# Antibody substitutions against a Catellatospora CBM2 domain-containing protein

The target was a CBM2 domain-containing protein from Catellatospora, or one domain of it: MRRTIAAAVTLLAVALPAPASAEPAVTCVYTFTAYPNGFTATIDIRNQGPRLDSWSLRWTVPDGTQLGNAWAARMTQPTPLELTAVNQPWNGTVASGGRISFGWTAVAPTATTPTDITVNGTRC

The starting antibody Fv, numbered sequentially along each chain, was: VH: EVQLLESGGGLVQPGGSLRLSCAASGLTFDDVLMTWVRQAPGKGLEWVSGILWNGGNTYYADSVKGRFTISRDNSKNTLYLQMNSLRAEDTAVYYCAKHGQGPTERDYWGQGTLVTVSS VL: DIQMTQSPSSLSASVGDRVTITCRSSQGIDLFLAWYQQKPEKAPQSLIYATSILASGVPSRFSGSGSGTDFTLTISNLQPEDFATYYCQQYVFVPYTFGGGTKVEIK

Predicted starting complex, target first:
Amino acid sequence: MRRTIAAAVTLLAVALPAPASAEPAVTCVYTFTAYPNGFTATIDIRNQGPRLDSWSLRWTVPDGTQLGNAWAARMTQPTPLELTAVNQPWNGTVASGGRISFGWTAVAPTATTPTDITVNGTRC
Amino acid sequence: EVQLLESGGGLVQPGGSLRLSCAASGLTFDDVLMTWVRQAPGKGLEWVSGILWNGGNTYYADSVKGRFTISRDNSKNTLYLQMNSLRAEDTAVYYCAKHGQGPTERDYWGQGTLVTVSS
Amino acid sequence: DIQMTQSPSSLSASVGDRVTITCRSSQGIDLFLAWYQQKPEKAPQSLIYATSILASGVPSRFSGSGSGTDFTLTISNLQPEDFATYYCQQYVFVPYTFGGGTKVEIK
């Protein structure tokens, strides 16, 4: 007397590794309000990557732009066509999935959305 | 906690020169606009000049353009106003001010220094 | 430059009165409007910023309102220490121009 035992073969599903994400680590949302002699603007920095411990931004502006007041960032105008922004001592940390905003005013003949904003050297 | 202290005012003849200083304390140097505001005796407030803390952009009221120069020395935490070709109408108390970091922060003002331009 | 027109230039009122000071800008300035109180021989002191936000330590009898080009400072229940000159200022674009001032005299 022989009982035949059928061995159940468990199929091991090999999950393919997820493709390496090309998702941008940091994105920016630029908004502005134009006035006859200038504009107000904000940048909302959105971090989808690892925690940022600091942030530094650079972008270009139209000719005739003169930086006025700024908030939530230390801003400079190192050349007539460039603005920079760096974090304050208390707001440099942006958690993964977090965001931070800063804003400024400028005297300018025109107001446009920059296309070349970088955060820590990377286009956002 | 922020303190601003002006100095360098005094009596000067028309056509003369004077340099004002504003020593800042309790202030982390950043790229906010620092300004000079003046008030002639018995008159209102007049915005005179402003500078970004990095020295990149300077701004002047039309009444002082070409005669006044705003500057700063970050190593001394000090703002300056060089006043040349002084006129009687430049007689005023001169205040330095730090504008707040955006629409939700207040300004800070010094106590002022008197400049008298008289022959 | 943005012109700031402040009225009245002076007023007299009694303790307990409600007084209103107006400020008009020559163009839109959103909410970038500050009010200052200045007592004789003193530096101006921040009273209100962002049109309606009281600076730290300012009594609740002070209030600010408005938007765009038309702004109002109101003092309810006027007190003897409110004898001062009041200035509005726009701070959206340099030069950050001031109104001409309103001198409040207590009867």
């Amino acid at each position: 007397m022989r009982r035949t035992i059928a061995a159940a073969v468990t199929l091991l599903a090999v999950a393919l590794p997820a493709p390496a994400s090309a998702e941008p680590a940091v994105t920016c949302v630029y908004t502005f309000t134009a006035y006859p002699n200038g504009f107000t603007a904000t940048i909302d920095i959105r971090n989808q990557g690892p925690r940022l411990d600091s942030w530094s931004l650079r972008w270009t502006v139209p000719d005739g732009t003169q930086l006025g007041n700024a908030w939530a960032a230390r801003m400079t105008q190192p050349t007539p066509l460039e603005l920079t922004a760096v974090n304050q001592p208390w707001n440099g940390t942006v958690a993964s999935g977090g965001r931070i905003s800063f804003g400024w005013t400028a005297v300018a003949p025109t107001a446009t959305t920059p296309t070349d904003i970088t955060v820590n050297g990377t286009r956002c | 906690e922020v303190q601003l202290l002006e100095s360098g005012g005094g009596l000067v003849q028309p056509g003369g020169s004077l340099r004002l200083s504003c020593a800042a304390s309790g202030l982390t140097f950043d790229d906010v606009l620092m300004t000079w505001v003046r008030q002639a005796p018995g008159k209102g407030l007049e915005w005179v000049s402003g500078i970004l803390w990095n020295g990149g952009n300077t701004y002047y009221a039309d009444s002082v353009k070409g005669r006044f120069t705003i500057s700063r020395d970050n190593s001394k935490n000090t703002l300056y106003l060089q006043m040349n070709s002084l006129r009687a109408e430049d007689t005023a108390v001169y205040y330095c001010a730090k504008h707040g970091q955006g629409p939700t922060e207040r300004d800070y003002w010094g106590q002022g220094t008197l400049v008298t331009v008289s022959s | 430059d943005i012109q700031m027109t402040q009225s009245p230039s002076s007023l007299s009122a009694s303790v307990g009165d409600r007084v209103t000071i107006t400020c008009r800008s020559s163009q839109g300035i959103d909410l970038f409007l500050a009010w200052y109180q200045q007592k004789p021989e003193k530096a101006p002191q921040s009273l209100i910023y962002a049109t309606s936000i009281l600076a730290s330590g300012v009594p609740s009898r002070f209030s600010g309102s408005g938007s765009g080009t038309d702004f109002t400072l109101t003092i309810s229940n006027l007190q003897p220490e409110d004898f001062a000159t009041y200035y509005c200022q726009q701070y959206v674009f340099v030069p950050y121009t001031f109104g001409g001032g309103t001198k409040v005299e207590i009867k």

All structures and effects on binding were computational predictions, not measurements.

## VH F29Y

The first mutant added a hydroxyl to VH F29, a CDR-H1 residue with no consistent target contact. In summary, F29Y was a predicted setback, and the starting design stayed. The mutant could not be placed reliably on the target, so contacts offered no explanation.

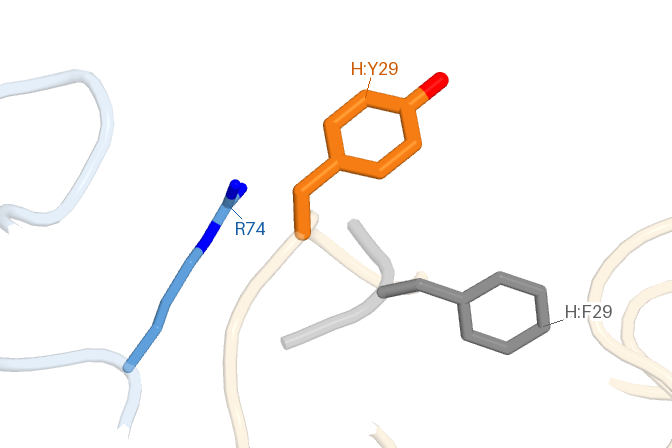
VH F29Y is overlaid on the earlier pose near target R74, with the old side chain gray, the new one orange and the target blue. Each close-up shows one of several predicted models, with close polar atoms joined by dashes; only those that persist from model to model count as bonds in the text.

## VH D31Y

VH D31 in CDR-H1, which lay against target R74, became tyrosine. Modelled with the target, the mutant seemed a weaker binder and was dropped. Its binding position was uncertain, but removing a negative charge beside an arginine plausibly cost a favorable attraction.

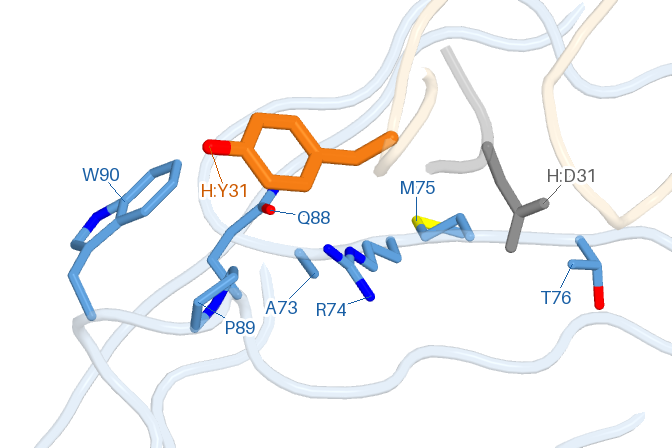
VH D31Y is overlaid on the earlier pose, with target residues including R74, Q88 and W90.

## VL F32Y

In CDR-L1, VL F32 rested on target W71 and was changed to tyrosine. The predicted verdict was essentially unchanged binding, so phenylalanine stayed. The new ring packed against target T40 instead, perhaps trading one contact for another of similar value.

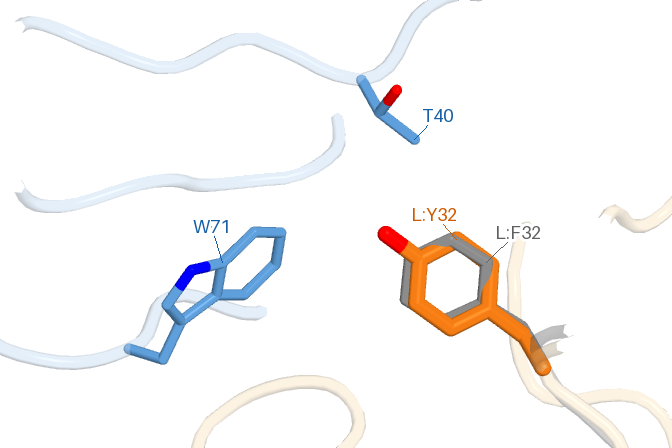
VL F32Y is shown with target T40 and W71.

## VL L31D

Aspartate replaced VL L31, a CDR-L1 residue that made no lasting contact with the target. Predicted affinity rose, and this mutant became the best design so far.

The aspartate did not engage the target either, but neighboring VL F32 gained packing against target T105. The benefit was probably indirect: exchanging a hydrophobic side chain for a charged one may have altered how the loop sat.

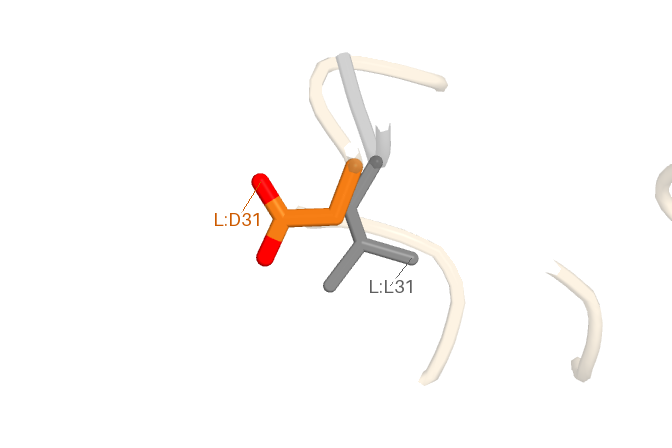
VL L31D is shown with no target residue close enough to draw.

## VL D30P

VL D30 in CDR-L1, which only grazed target Y35, became proline. The substitution amounted to a predicted improvement and was carried forward with VL L31D.

Proline packed against target Y35 and T40, both strand residues. Its nonpolar ring suits an aromatic neighbor, and its restricted backbone may have steadied the loop. This apparently outweighed losses elsewhere: VH W53 gave up a hydrogen bond to the target M75 backbone and packing on target T76, while VL F93 left target T105.

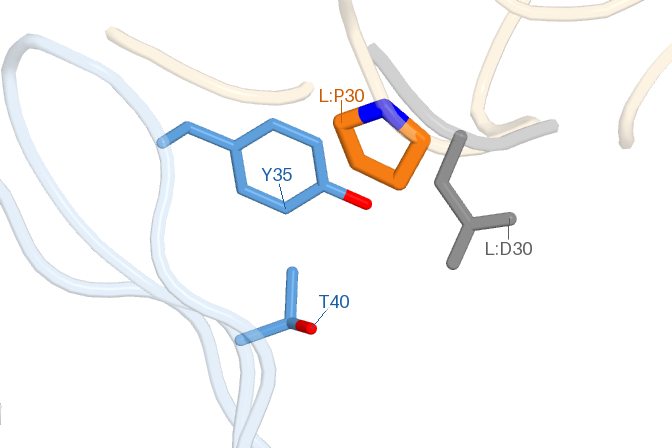
VL D30P is shown with target Y35 and T40.

## VL P30L

The new VL P30, seated on target Y35 and T40, was exchanged for leucine. The modelled mutant appeared to bind more weakly than the best design so far, and proline was retained.

Leucine reached T40 but not Y35. Packing also disappeared between VL Q27 and target P36, VL F32 and target T105, and VL F93 and target V107, although VH W53 and VL V92 gained contacts. Hydrophobicity alone seemed unable to replace proline's shape.

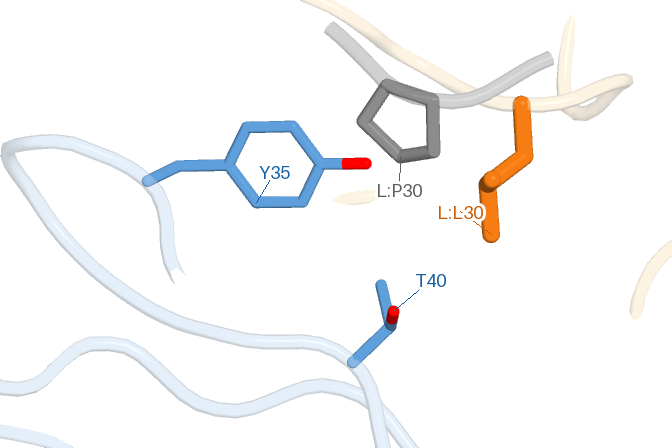
VL P30L is shown with target Y35 and T40.

## VH Y59L

Leucine replaced VH Y59 in CDR-H2, which packed against target Q66 and hydrogen-bonded to the target L67 backbone. The computed verdict was about the same binding, and tyrosine stayed.

Leucine kept the packing but lost the hydrogen bond. New bonds from VH N57 to the target Q77 backbone and from VL Y96 to the target N69 backbone may have compensated.

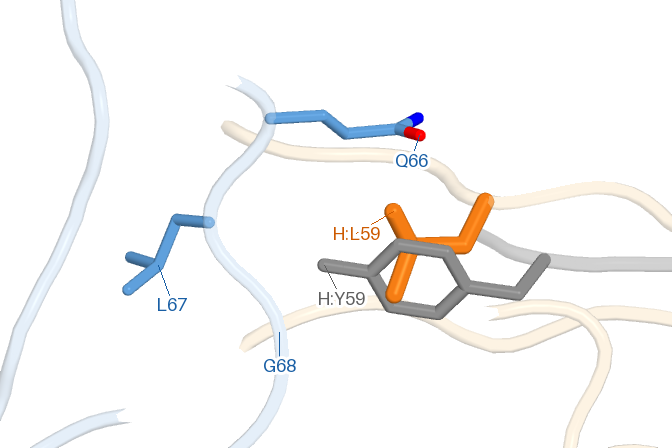
VH Y59L is shown with target Q66, L67 and G68.

## VL F93K

VL F93 in CDR-L3 nestled among target Y35, G38, F39, A106 and V107, and was changed to lysine. Predicted affinity fell far below that of the best design so far, and the mutant was discarded. No reliable binding arrangement emerged. A flexible, charged side chain was probably a poor replacement for an aromatic ring in this largely hydrophobic patch.

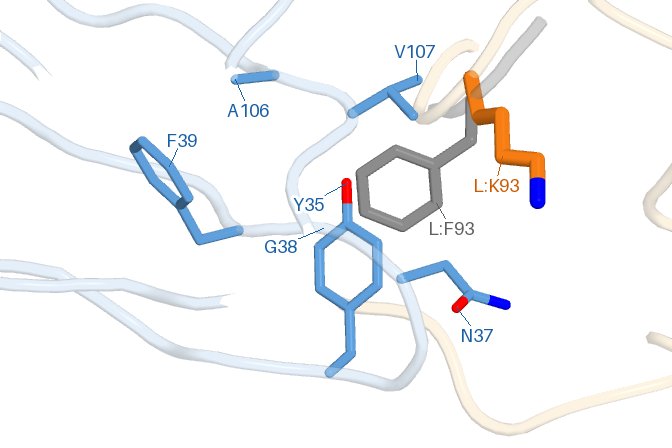
VL F93K is shown with target Y35, N37, G38, F39, A106 and V107.

## VL F93R

Arginine was next put in place of VL F93, against the same patch. In summary, F93R was a large predicted setback, and phenylalanine remained. Again the complex could not be modelled with confidence. Arginine's flat guanidinium group can stack on aromatic rings, but both results suggested that this site tolerated positive charge poorly.

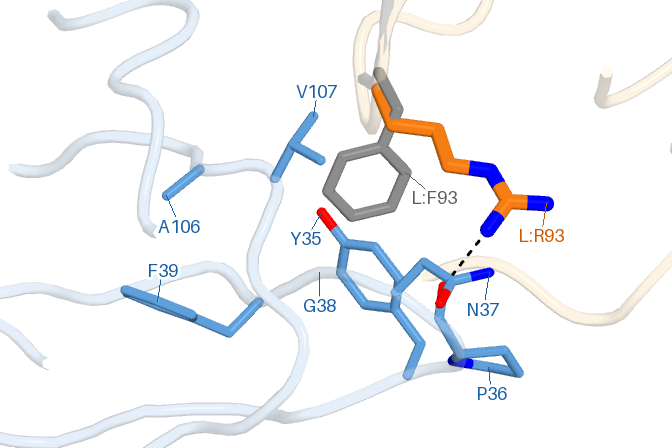
VL F93R is shown with target residues including Y35, F39, A106 and V107.

## VH L33M

VH L33 in CDR-H1 had no persistent target contact and became methionine. Modelled in the complex, this mutant seemed a stronger binder, and it became the best design so far.

Methionine had no regular target partner at this stage either. However, VH W53 regained its hydrogen bond to the target M75 backbone and its packing on target T76, and VL V92 settled against target T105. The flexible, unbranched side chain may have let the surrounding loops fit better.

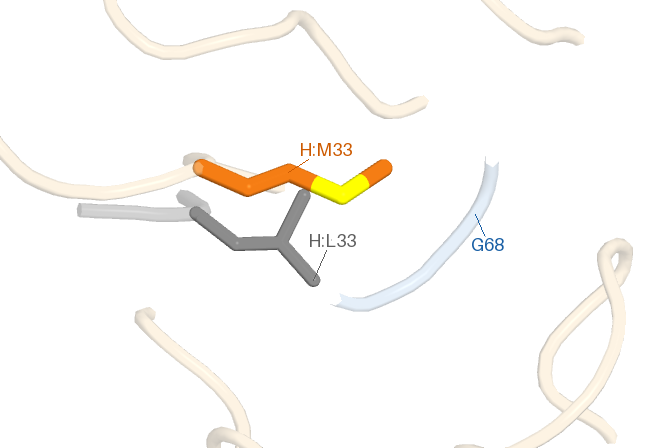
VH L33M is shown with target G68.

## VH L52N

Asparagine replaced VH L52 in CDR-H2, which by then only brushed target L67, G68, M75 and T76. The predicted verdict was improved binding, and the substitution was carried forward.

Asparagine hydrogen-bonded to the M75 backbone and to T76. Nearby, VH W53 exchanged its packing on target T76 for a hydrogen bond, and VH N57 packed against target Q77. A small amide probably satisfied polar groups along this strand that leucine could not.

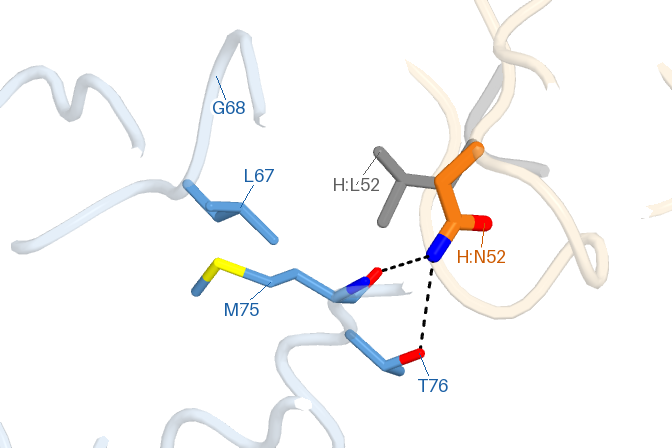
VH L52N is shown with target L67, G68, M75 and T76.

## VH N52F

VH N52, with its hydrogen bonds to target M75 and T76, was then changed to phenylalanine. Computed affinity dropped sharply relative to the best design so far, so asparagine stayed.

The ring lay against target L67 and G68 but could form neither bond. The hydrogen bonds from VH W53 to target T76 and from VH N57 to the target Q77 backbone also vanished, as did VH D31 packing on target Q88. Nonpolar bulk apparently could not repay the loss of this polar network.

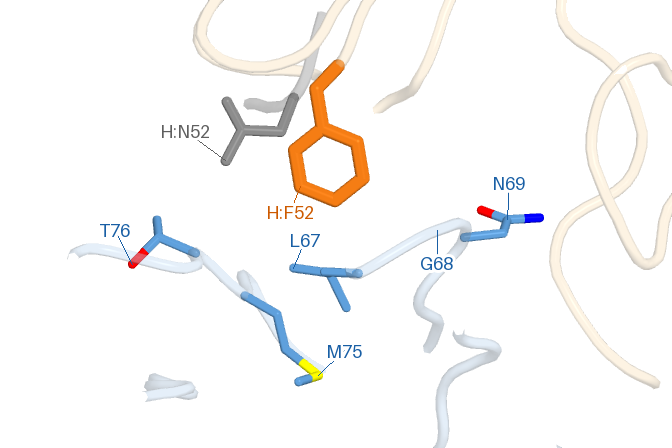
VH N52F is shown with target L67, G68, N69, M75 and T76.

## VL F32A

VL F32, now touching both target W71 and T105, was trimmed to alanine. The result was a predicted setback, and the substitution was not kept.

Alanine held neither contact. Although VH W53 gained packing on target M75, the backbones of VH G102 and VL Y91 lost their hydrogen bonds to target N69. Since tyrosine had been tolerated, the position seemed to favor a large ring, which may also have supported the bonds nearby.

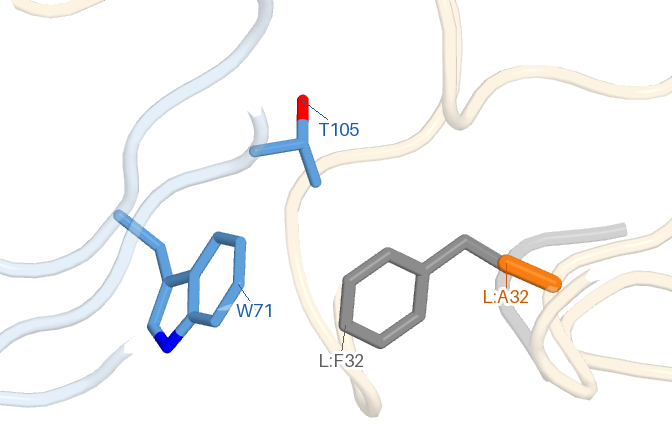
VL F32A is shown with target W71 and T105.

## VL V92I

Isoleucine replaced VL V92 in CDR-L3, which packed against target T105 and hydrogen-bonded to it through its own backbone. The modelled mutant looked like a weaker binder, and valine stayed.

Isoleucine preserved both interactions, but adjacent VL F93 lost its packing on target N37. The extra carbon may have nudged that ring, though so small a change in contacts left the cause uncertain.

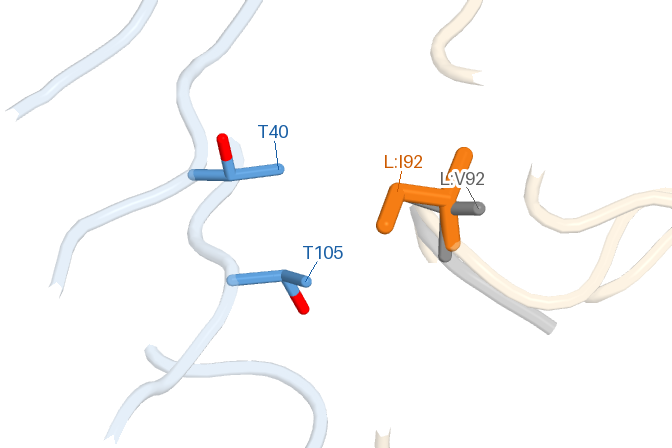
VL V92I is shown with target T40 and T105.

## VH G100H

VH G100 in CDR-H3, whose backbone hydrogen-bonded to target N69, became histidine. The predicted verdict was roughly unchanged binding, and glycine was kept.

The backbone bond survived, and VH H99 gained packing on N69. Hydrogen bonds were lost from VH N52 to target T76, VH Q101 to target A70, and VH G102 to target N69. The contacts did not make clear why these losses were tolerated.

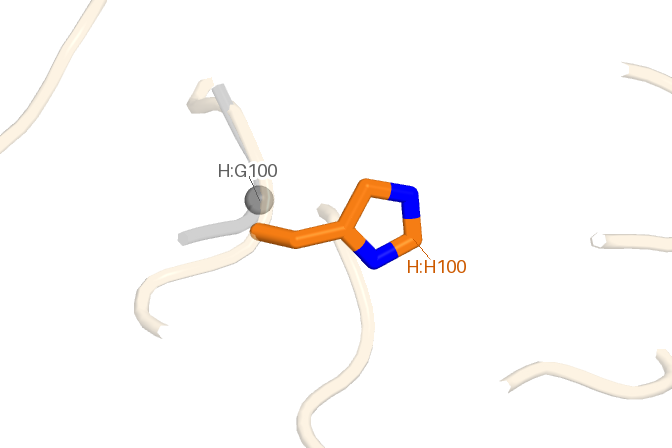
VH G100H is shown with no target residue close enough to draw.

## VL P30A

Alanine replaced VL P30, which still rested on target Y35 and T40. Predicted affinity was far lower than for the best design so far, and proline stayed.

Alanine only skimmed Y35. VH Q101 gained packing on target N69, but VH G102 lost its backbone bond to that residue and VL F93 lost contact with target N37. Taken with aspartate and leucine, this suggested that proline's ring shape, its backbone restraint or both mattered here.

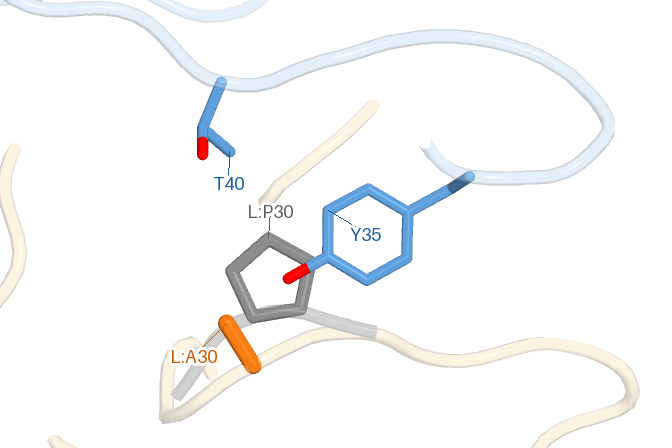
VL P30A is shown with target Y35 and T40.

## The design with VL L31D, VL D30P, VH L33M and VH L52N

The best design overall carried these four substitutions and was predicted to bind far better than the start, with a confidently modelled interface.

Its sequence was: VH: EVQLLESGGGLVQPGGSLRLSCAASGLTFDDVMMTWVRQAPGKGLEWVSGINWNGGNTYYADSVKGRFTISRDNSKNTLYLQMNSLRAEDTAVYYCAKHGQGPTERDYWGQGTLVTVSS VL: DIQMTQSPSSLSASVGDRVTITCRSSQGIPDFLAWYQQKPEKAPQSLIYATSILASGVPSRFSGSGSGTDFTLTISNLQPEDFATYYCQQYVFVPYTFGGGTKVEIK

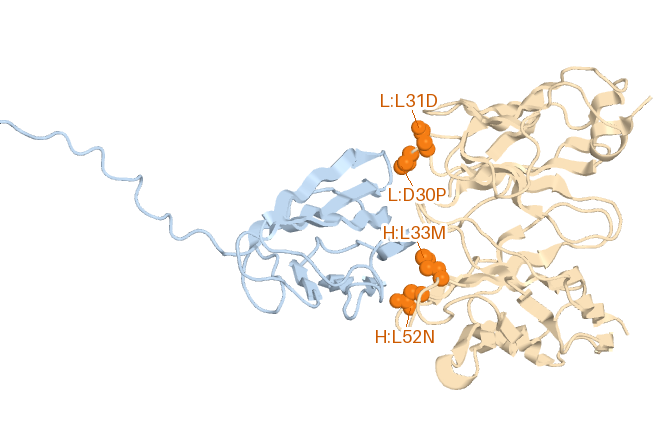
The whole final complex is shown with the target pale blue, the binder pale orange and the side chains that differ from the start as orange spheres.

## What the predictions favored against this target

On VL, the predictions favored rings that fitted the target's surface. These were phenylalanine at VL 93 for the patch around target Y35, F39, A106 and V107, proline at VL 30 against target Y35 and T40, and an aromatic residue at VL 32 near target W71. Valine was preferred to isoleucine at VL 92, and aspartate to leucine at VL 31, the latter probably for indirect reasons.

On VH, they favored mostly polar contacts. Asparagine at VH 52 joined VH W53 and N57 in hydrogen bonding along target M75 to Q77, while VH D30 and D31 formed salt bridges with target R74. Methionine suited VH 33 and, in the final model, packed against target N69, which also bonded to the backbones of VH G100, VH G102 and VL Y91.

The predictions argued most strongly against positive charge at VL 93, a bulky nonpolar ring at VH 52 and alanine at VL 30. They also disfavored leucine at VL 30, alanine at VL 32 and tyrosine at VH 29 or VH 31.